Changing a nanobody against a DUF2849 protein

The target is a DUF2849 domain-containing protein from a Deltaproteobacteria bacterium, possibly a single domain of it. Its site spans two helical stretches and the neighboring strands and loops.

Target sequence: MPPATHWVVTASFTDDGSNAYRRADGTWSRALAEAGLLTEEATGKVHAAQAVADEQRLISDPYVIEVHASDSKVEALSARERIRATGPTVPIRRPDSGLRR

The starting binder, a 120-residue nanobody: QVQLQESGGGLVQAGGSLRLSCAASGSTSGIKDMGWYRQAPGKQRELLASINRSGYANYADSVKDRFTISRDNAKNTVYLQINSLKPEDTAVYYCNSLDLLPDYSTEEYWGQGTQVTVSS

The two are predicted to dock like this:
């Protein structure tokens, strides 16, 4: 079967610029695997607008991305979004030292 | 609406280094990320690195040990430091920007590319 198209809301955490993904319960994770999967892009746009209105202290620059989901993983369609999901690497920056919510 | 201009490419011996620059002009306030891609002859264009407004960077596994992306927000310029160059790094290097749109989708802009040639 072809992979099913889903949508995810992503952003940057305000404190350190690291990449954030919106969970189904409205909290934010650093892990794409924990993202709430949406079946409609429009729902993601509503959530992004709400985040701009209500969550500016926590995240910035929310937007909607397309992903494909299977039993074993969630993968962003674009190469840029795939490498954002892996986080930063040494030697130029310290590894991500902790979870952000 | 956004124009990107790469510079800094050229011919370099294996083991050497180059610093690529990409200056953005035009309607730059919406730029969220800037990044670098490359395309070698006969190969698909591949993403190397991207960096957001806060300076948080992400790298492809293939280059994470040798390449460093950085950004000067005052100049709307992104840099790629490429070290320990190998002949297989020979490619056209492209700057790219990701712009946020008012509807929370995105749009991409591309530069014309700068050639990097690594001789053995």
């Amino acid at each position: 079967m072809p992979p099913a198209t889903h949508w995810v809301v992503t952003a940057s955490f305000t404190d350190d610029g690291s990449n954030a993904y919106r969970r189904a319960d409205g909290t934010w994770s650093r892990a794409l695997a924990e993202a709430g999967l949406l079946t409609e892009e429009a729902t993601g746009k509503v959530h992004a607008a709400q985040a701009v209105a209500d969550e500016q202290r926590l995240i910035s620059d929310p937007y909607v991305i397309e992903v494909h989901a299977s039993d074993s993983k969630v993968e962003a369609l674009s190469a840029r979004e795939r490498i954002r999901a892996t986080g930063p690497t040494v030697p130029i920056r310290r590894p991500d030292s902790g979870l952000r919510r | 609406q956004v124009q990107l201009q790469e510079s800094g490419g050229g011919l370099v011996q294996a083991g050497g280094s180059l610093r690529l620059s990409c200056a953005a002009s035009g309607s730059t306030s919406g730029i969220k990320d800037m990044g670098w891609y490359r395309q070698a002859p006969g190969k698909q264009r591949e993403l190397l690195a991207s960096i957001n407004r806060s300076g948080y960077a992400n790298y492809a596994d293939s280059v994470k040990d040798r390449f460093t992306i950085s950004r000067d927000n005052a100049k709307n310029t992104v840099y790629l430091q490429i070290n320990s160059l190998k002949p297989e790094d020979t490619a056209v290097y492209y700057c790219n920007s990701l712009d946020l749109l008012p509807d929370y989708s995105t749009e991409e802009y591309w530069g014309q590319g700068t050639q990097v040639t690594v001789s053995s």

Residues are numbered sequentially along each chain, without an antibody numbering scheme. Every structure and binding effect described here was predicted by computation, not measured.

At the start, the binder's CDR2 lay along target G17 to N19, and its CDR3 reached target Y63 and the helix bearing K45. Residues from CDR1, CDR3 and the framework gathered around target R80. All mutations were in the binder, and each variant was built on and compared with the current lead, initially the starting design.

The first variant made one change, S105T, at a CDR3 serine with no stable target contact. The predicted outcome for binding was essentially no change. Threonine only grazed target E41 and K45, apparently adding little, and a few CDR2 contacts lapsed. The lead stayed the same.

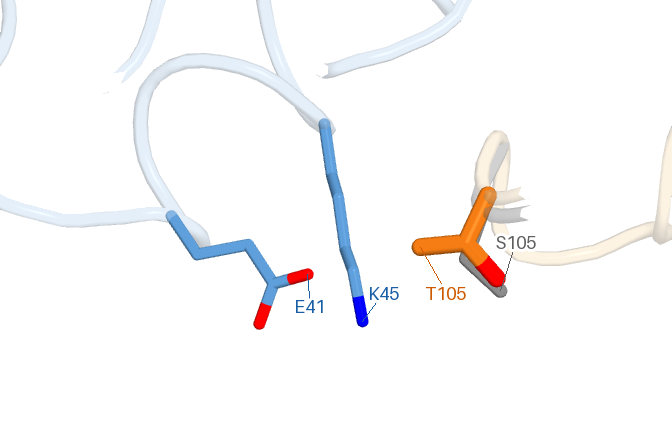
S105T beside target E41 and K45, with the old side chain gray, the new one orange and target residues blue. Each close-up shows one of several predicted models, with close polar atoms joined by dashes; a bond that most other predictions lack is treated as absent in the text.

Next came D33G and G35A in CDR1, with S54E in CDR2. D33 had formed a salt bridge with target R80, G35 had no lasting contact, and S54 brushed target G17. Introducing all three was predicted to lower binding sharply, and no reliable pose emerged. Removing an acid beside R80 may have hurt, but the mutations could not be separated.

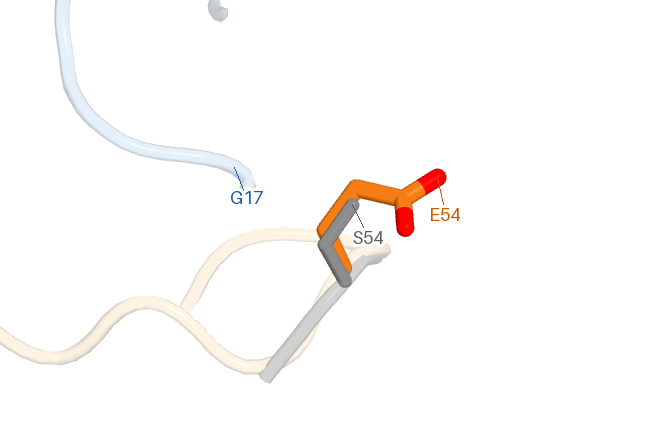
S54E near target G17, overlaid on the earlier pose.

D103S removed a CDR3 salt bridge to target K45. After this mutation, the binder was expected to bind about as before. The new serine hardly reached K45, but binder S105 gained a hydrogen bond to it, perhaps compensating. The lead kept D103.

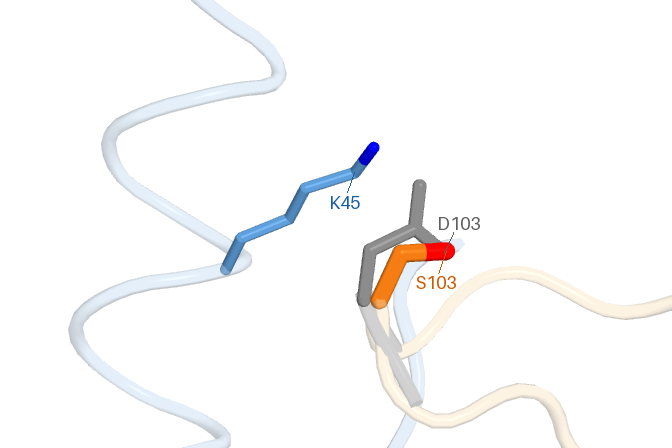
D103S beside target K45.

L98I changed a CDR3 leucine that rested against target R80. The computed outcome was a decline. Isoleucine still met R80, but the salt bridge from binder D33 disappeared amid other contact changes. Branching close to the backbone may have disturbed the fit around the arginine.

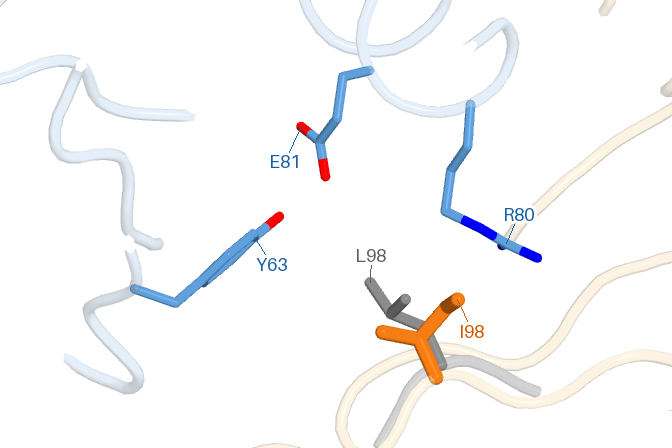
L98I among target Y63, R80 and E81.

Y104G removed a CDR3 ring that lay against target A48, A49 and V52, at a residue whose backbone hydrogen-bonded to that of target V64. Introducing glycine was predicted to weaken binding greatly. No dependable pose was found, plausibly because glycine left the hydrophobic patch uncovered and loosened the loop.

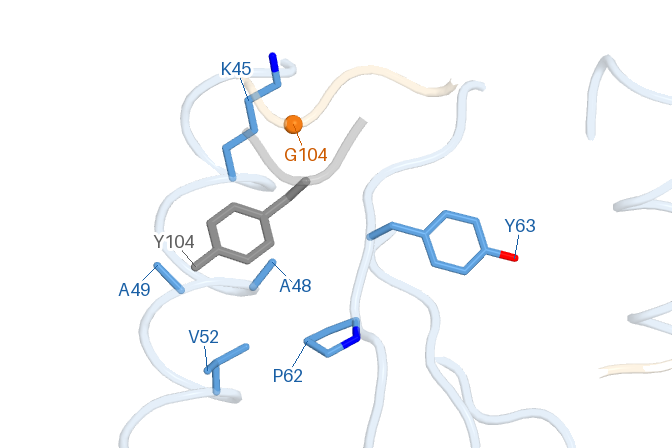
Y104G near target A48, A49 and V52, overlaid on the earlier pose.

Another variant combined N58D, Y104F and S105T. In CDR2, N58 had hydrogen-bonded to target N19 and the backbone of I83 and G87, and touched I83 and R84. Y104 covered the hydrophobic patch, while S105 had no regular partner. After these mutations, the binder likely bound tighter, according to the model, and this became the current lead.

D58 kept the N19 bond and lay against R84, whose positive charge may suit an acid. F104 contacted target K45, A48 and A49 and retained the backbone bond, so the tyrosine hydroxyl seemed dispensable. T105 again only skimmed the target. Since S105T alone had been neutral, the other two were likelier contributors, though neither was isolated.

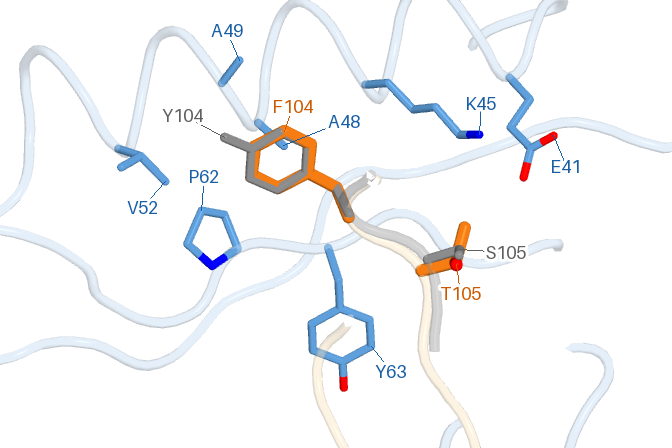
Y104F and S105T near target E41, K45, A48 and A49.

F104L then replaced the ring lying on target K45, A48 and A49. The predicted result was a drop in binding. Leucine reached A48, A49 and V52 and preserved the backbone bond, but no longer contacted K45. A broad aromatic face probably covers this surface better than a smaller aliphatic group.

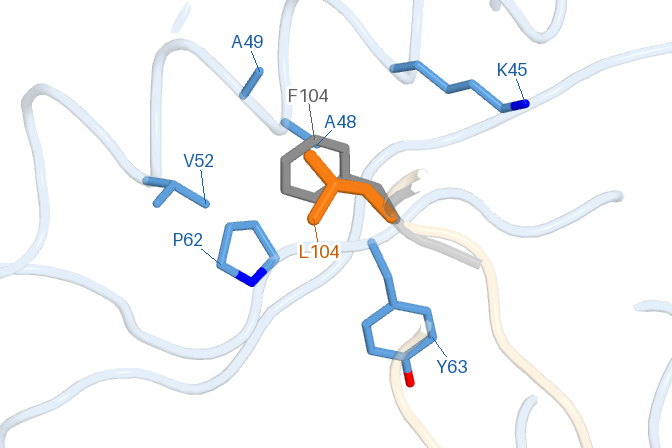
F104L near target K45, A48, A49 and V52.

T106V altered a CDR3 threonine that sat against target Y63. Introducing valine was predicted to reduce binding severely, and the pose became uncertain. The two side chains are similar in shape, so the hydroxyl may matter, although the contacts did not explain why.

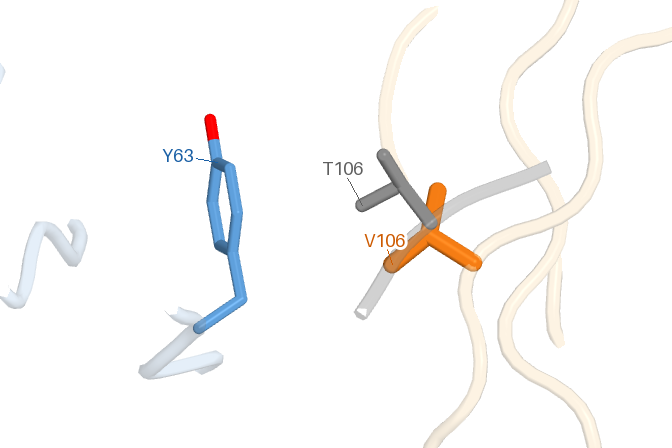
T106V beside target Y63, overlaid on the earlier pose.

S54Q was paired with D99T. S54 had only brushed target G17, and D99 in CDR3 had no persistent contact. With both in place, the binder was expected to bind more tightly, and the variant became the current lead. Q54 hydrogen-bonded to the backbone of target F13 and T14 and lay against G17, while T99 remained without a partner. Glutamine's longer reach offers a plausible explanation, but an indirect effect of D99T could not be excluded.

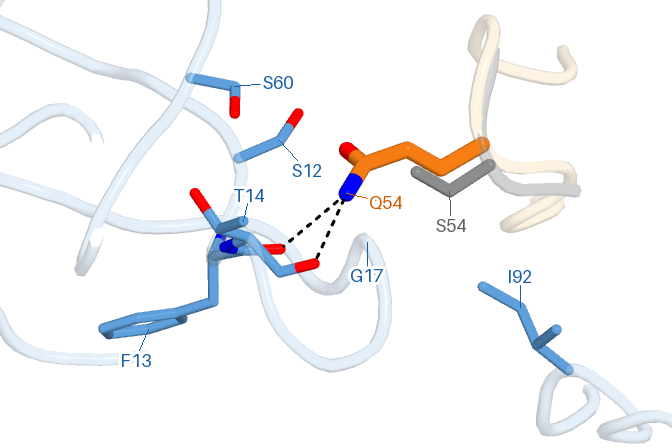
S54Q near target F13, T14 and G17.

F104D put an acid in place of the ring, which now touched target K45, A48, A49 and V52. The modelled outcome was a steep decline, with no trustworthy pose. Despite the nearby lysine, a short, charged side chain probably suited this largely nonpolar patch poorly.

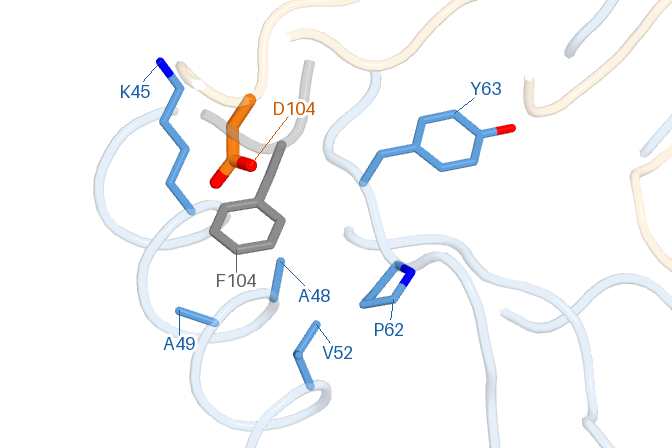
F104D near target K45, A48, A49 and V52, overlaid on the earlier pose.

G55A added a methyl group to a CDR2 glycine that grazed target I92. Introducing it was predicted to leave binding about intact. Alanine found no stable partner, and a lost bond from binder Q54 to target F13 was perhaps offset by added contact between binder R53 and target D61. The lead kept G55.

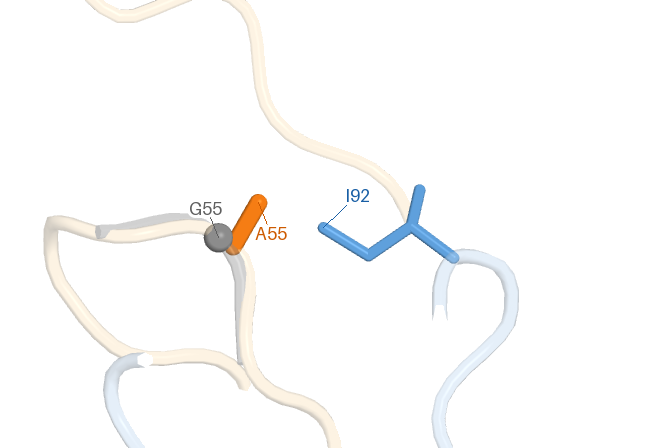
G55A near target I92.

L100F enlarged a CDR3 side chain resting on target D61 and Y63. After this mutation, the model suggested looser binding. Phenylalanine kept both partners, but binder F104 lost touch with target V52, so the extra bulk may have nudged the loop.

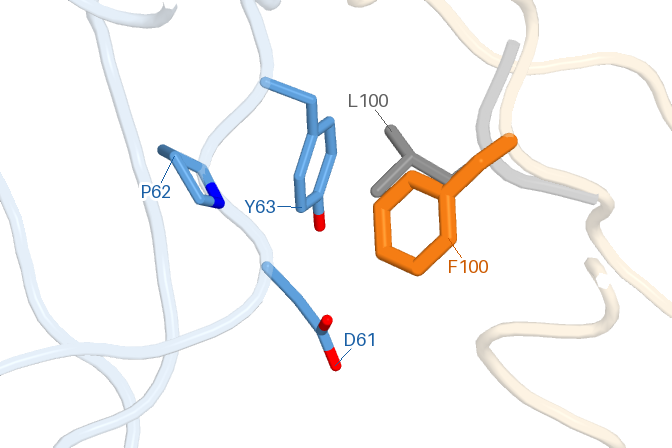
L100F beside target D61, P62 and Y63.

F104Q and T105Y were made together, replacing the ring on the hydrophobic patch and its neighbor, which skimmed target E41 and K45. The predicted outcome was a large decline. Q104 touched only A48 and lacked the backbone bond to V64. Y105 settled against E41 and K45, while binder D103 lost its salt bridge. A ring at 105 apparently could not replace one at 104, though either mutation may have contributed.

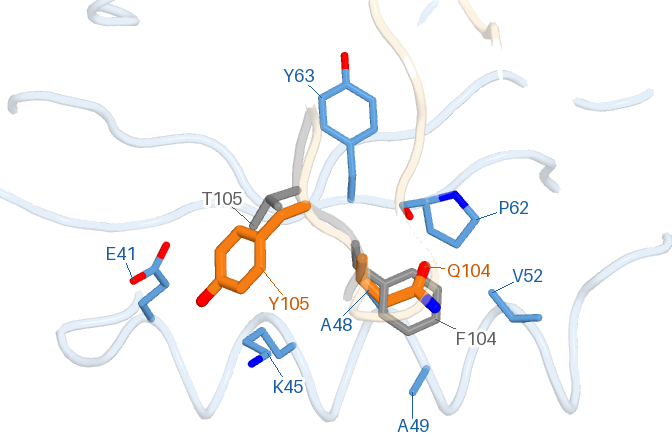
F104Q and T105Y near target E41, K45, A48, A49 and V52.

The next variant carried Y56N, L100H and D103W. In CDR2, Y56 had covered target G17 and S18 and hydrogen-bonded to T89. L100 rested on target D61 and Y63, and D103 paired with target K45. Introducing the three was computed to lower binding drastically, leaving no credible pose. With several contact points altered at once, no single cause could be assigned.

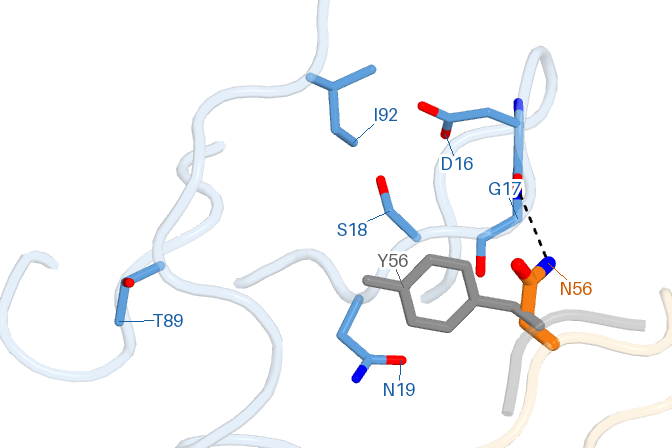
Y56N near target G17, S18 and T89, overlaid on the earlier pose.

N52S and Q54P in CDR2 were combined with D103N. N52 had hydrogen-bonded to target S12 and the G17 backbone, Q54 to the backbone of F13 and T14, and D103 bridged to K45. After these mutations, the binder was predicted to bind far more loosely. The pose shifted, S52 and P54 held no stable contacts, and N103 scarcely reached K45. Because D103S had been tolerated earlier, the lost CDR2 hydrogen bonds seemed the likelier cause.

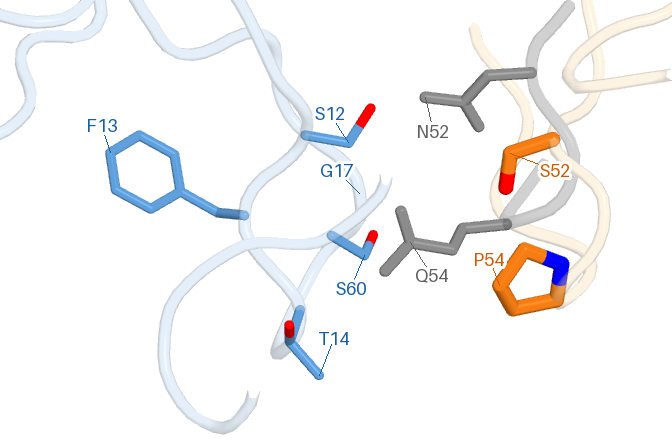
Q54P and N52S near target S12, F13, T14 and G17.

L98E placed an acid where leucine leaned on target R80. The predicted outcome was an improvement, and this became the current lead. Glutamate still lay along R80 and added a salt bridge, despite the like charge of target E81 nearby. As with L98I, binder D33 lost its bridge, but here the new side chain supplied a replacement, which may explain the difference.

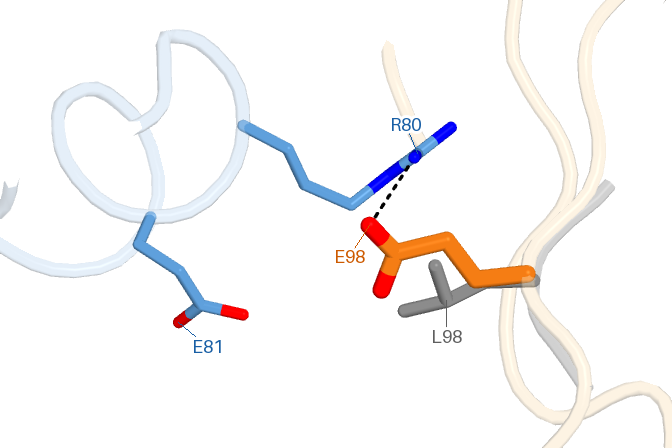
L98E beside target R80 and E81.

That lead was the best design overall, carrying S54Q, N58D, L98E, D99T, Y104F and S105T. It had a confidently modelled interface and was predicted to bind far better than the start.

Final sequence: QVQLQESGGGLVQAGGSLRLSCAASGSTSGIKDMGWYRQAPGKQRELLASINRQGYADYADSVKDRFTISRDNAKNTVYLQINSLKPEDTAVYYCNSETLLPDFTTEEYWGQGTQVTVSS

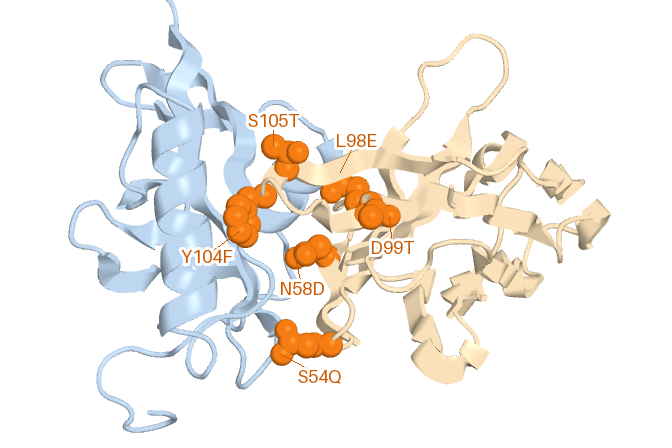
The final complex, with the target pale blue, the binder pale orange and side chains that differ from the start as orange spheres.

For this target, the predictions favor an aromatic residue at binder position 104, covering target K45, A48, A49 and V52 while its backbone pairs with V64. Around target R80 they favor acidic and polar partners, notably binder E98 and E108, supported by S50 and N96. In CDR2 they favor hydrogen-bonding side chains, with N52 and Q54 facing target S12 to G17 and D58 facing N19, although these were changed only in combination. Beside target Y63, they favor keeping binder L100 and T106.

The predictions argue against small, aliphatic or charged replacements at binder 104, isoleucine at 98, phenylalanine at 100 and valine at 106. Modest changes at 55, 103 and 105 appeared tolerable, but brought no predicted gain on their own.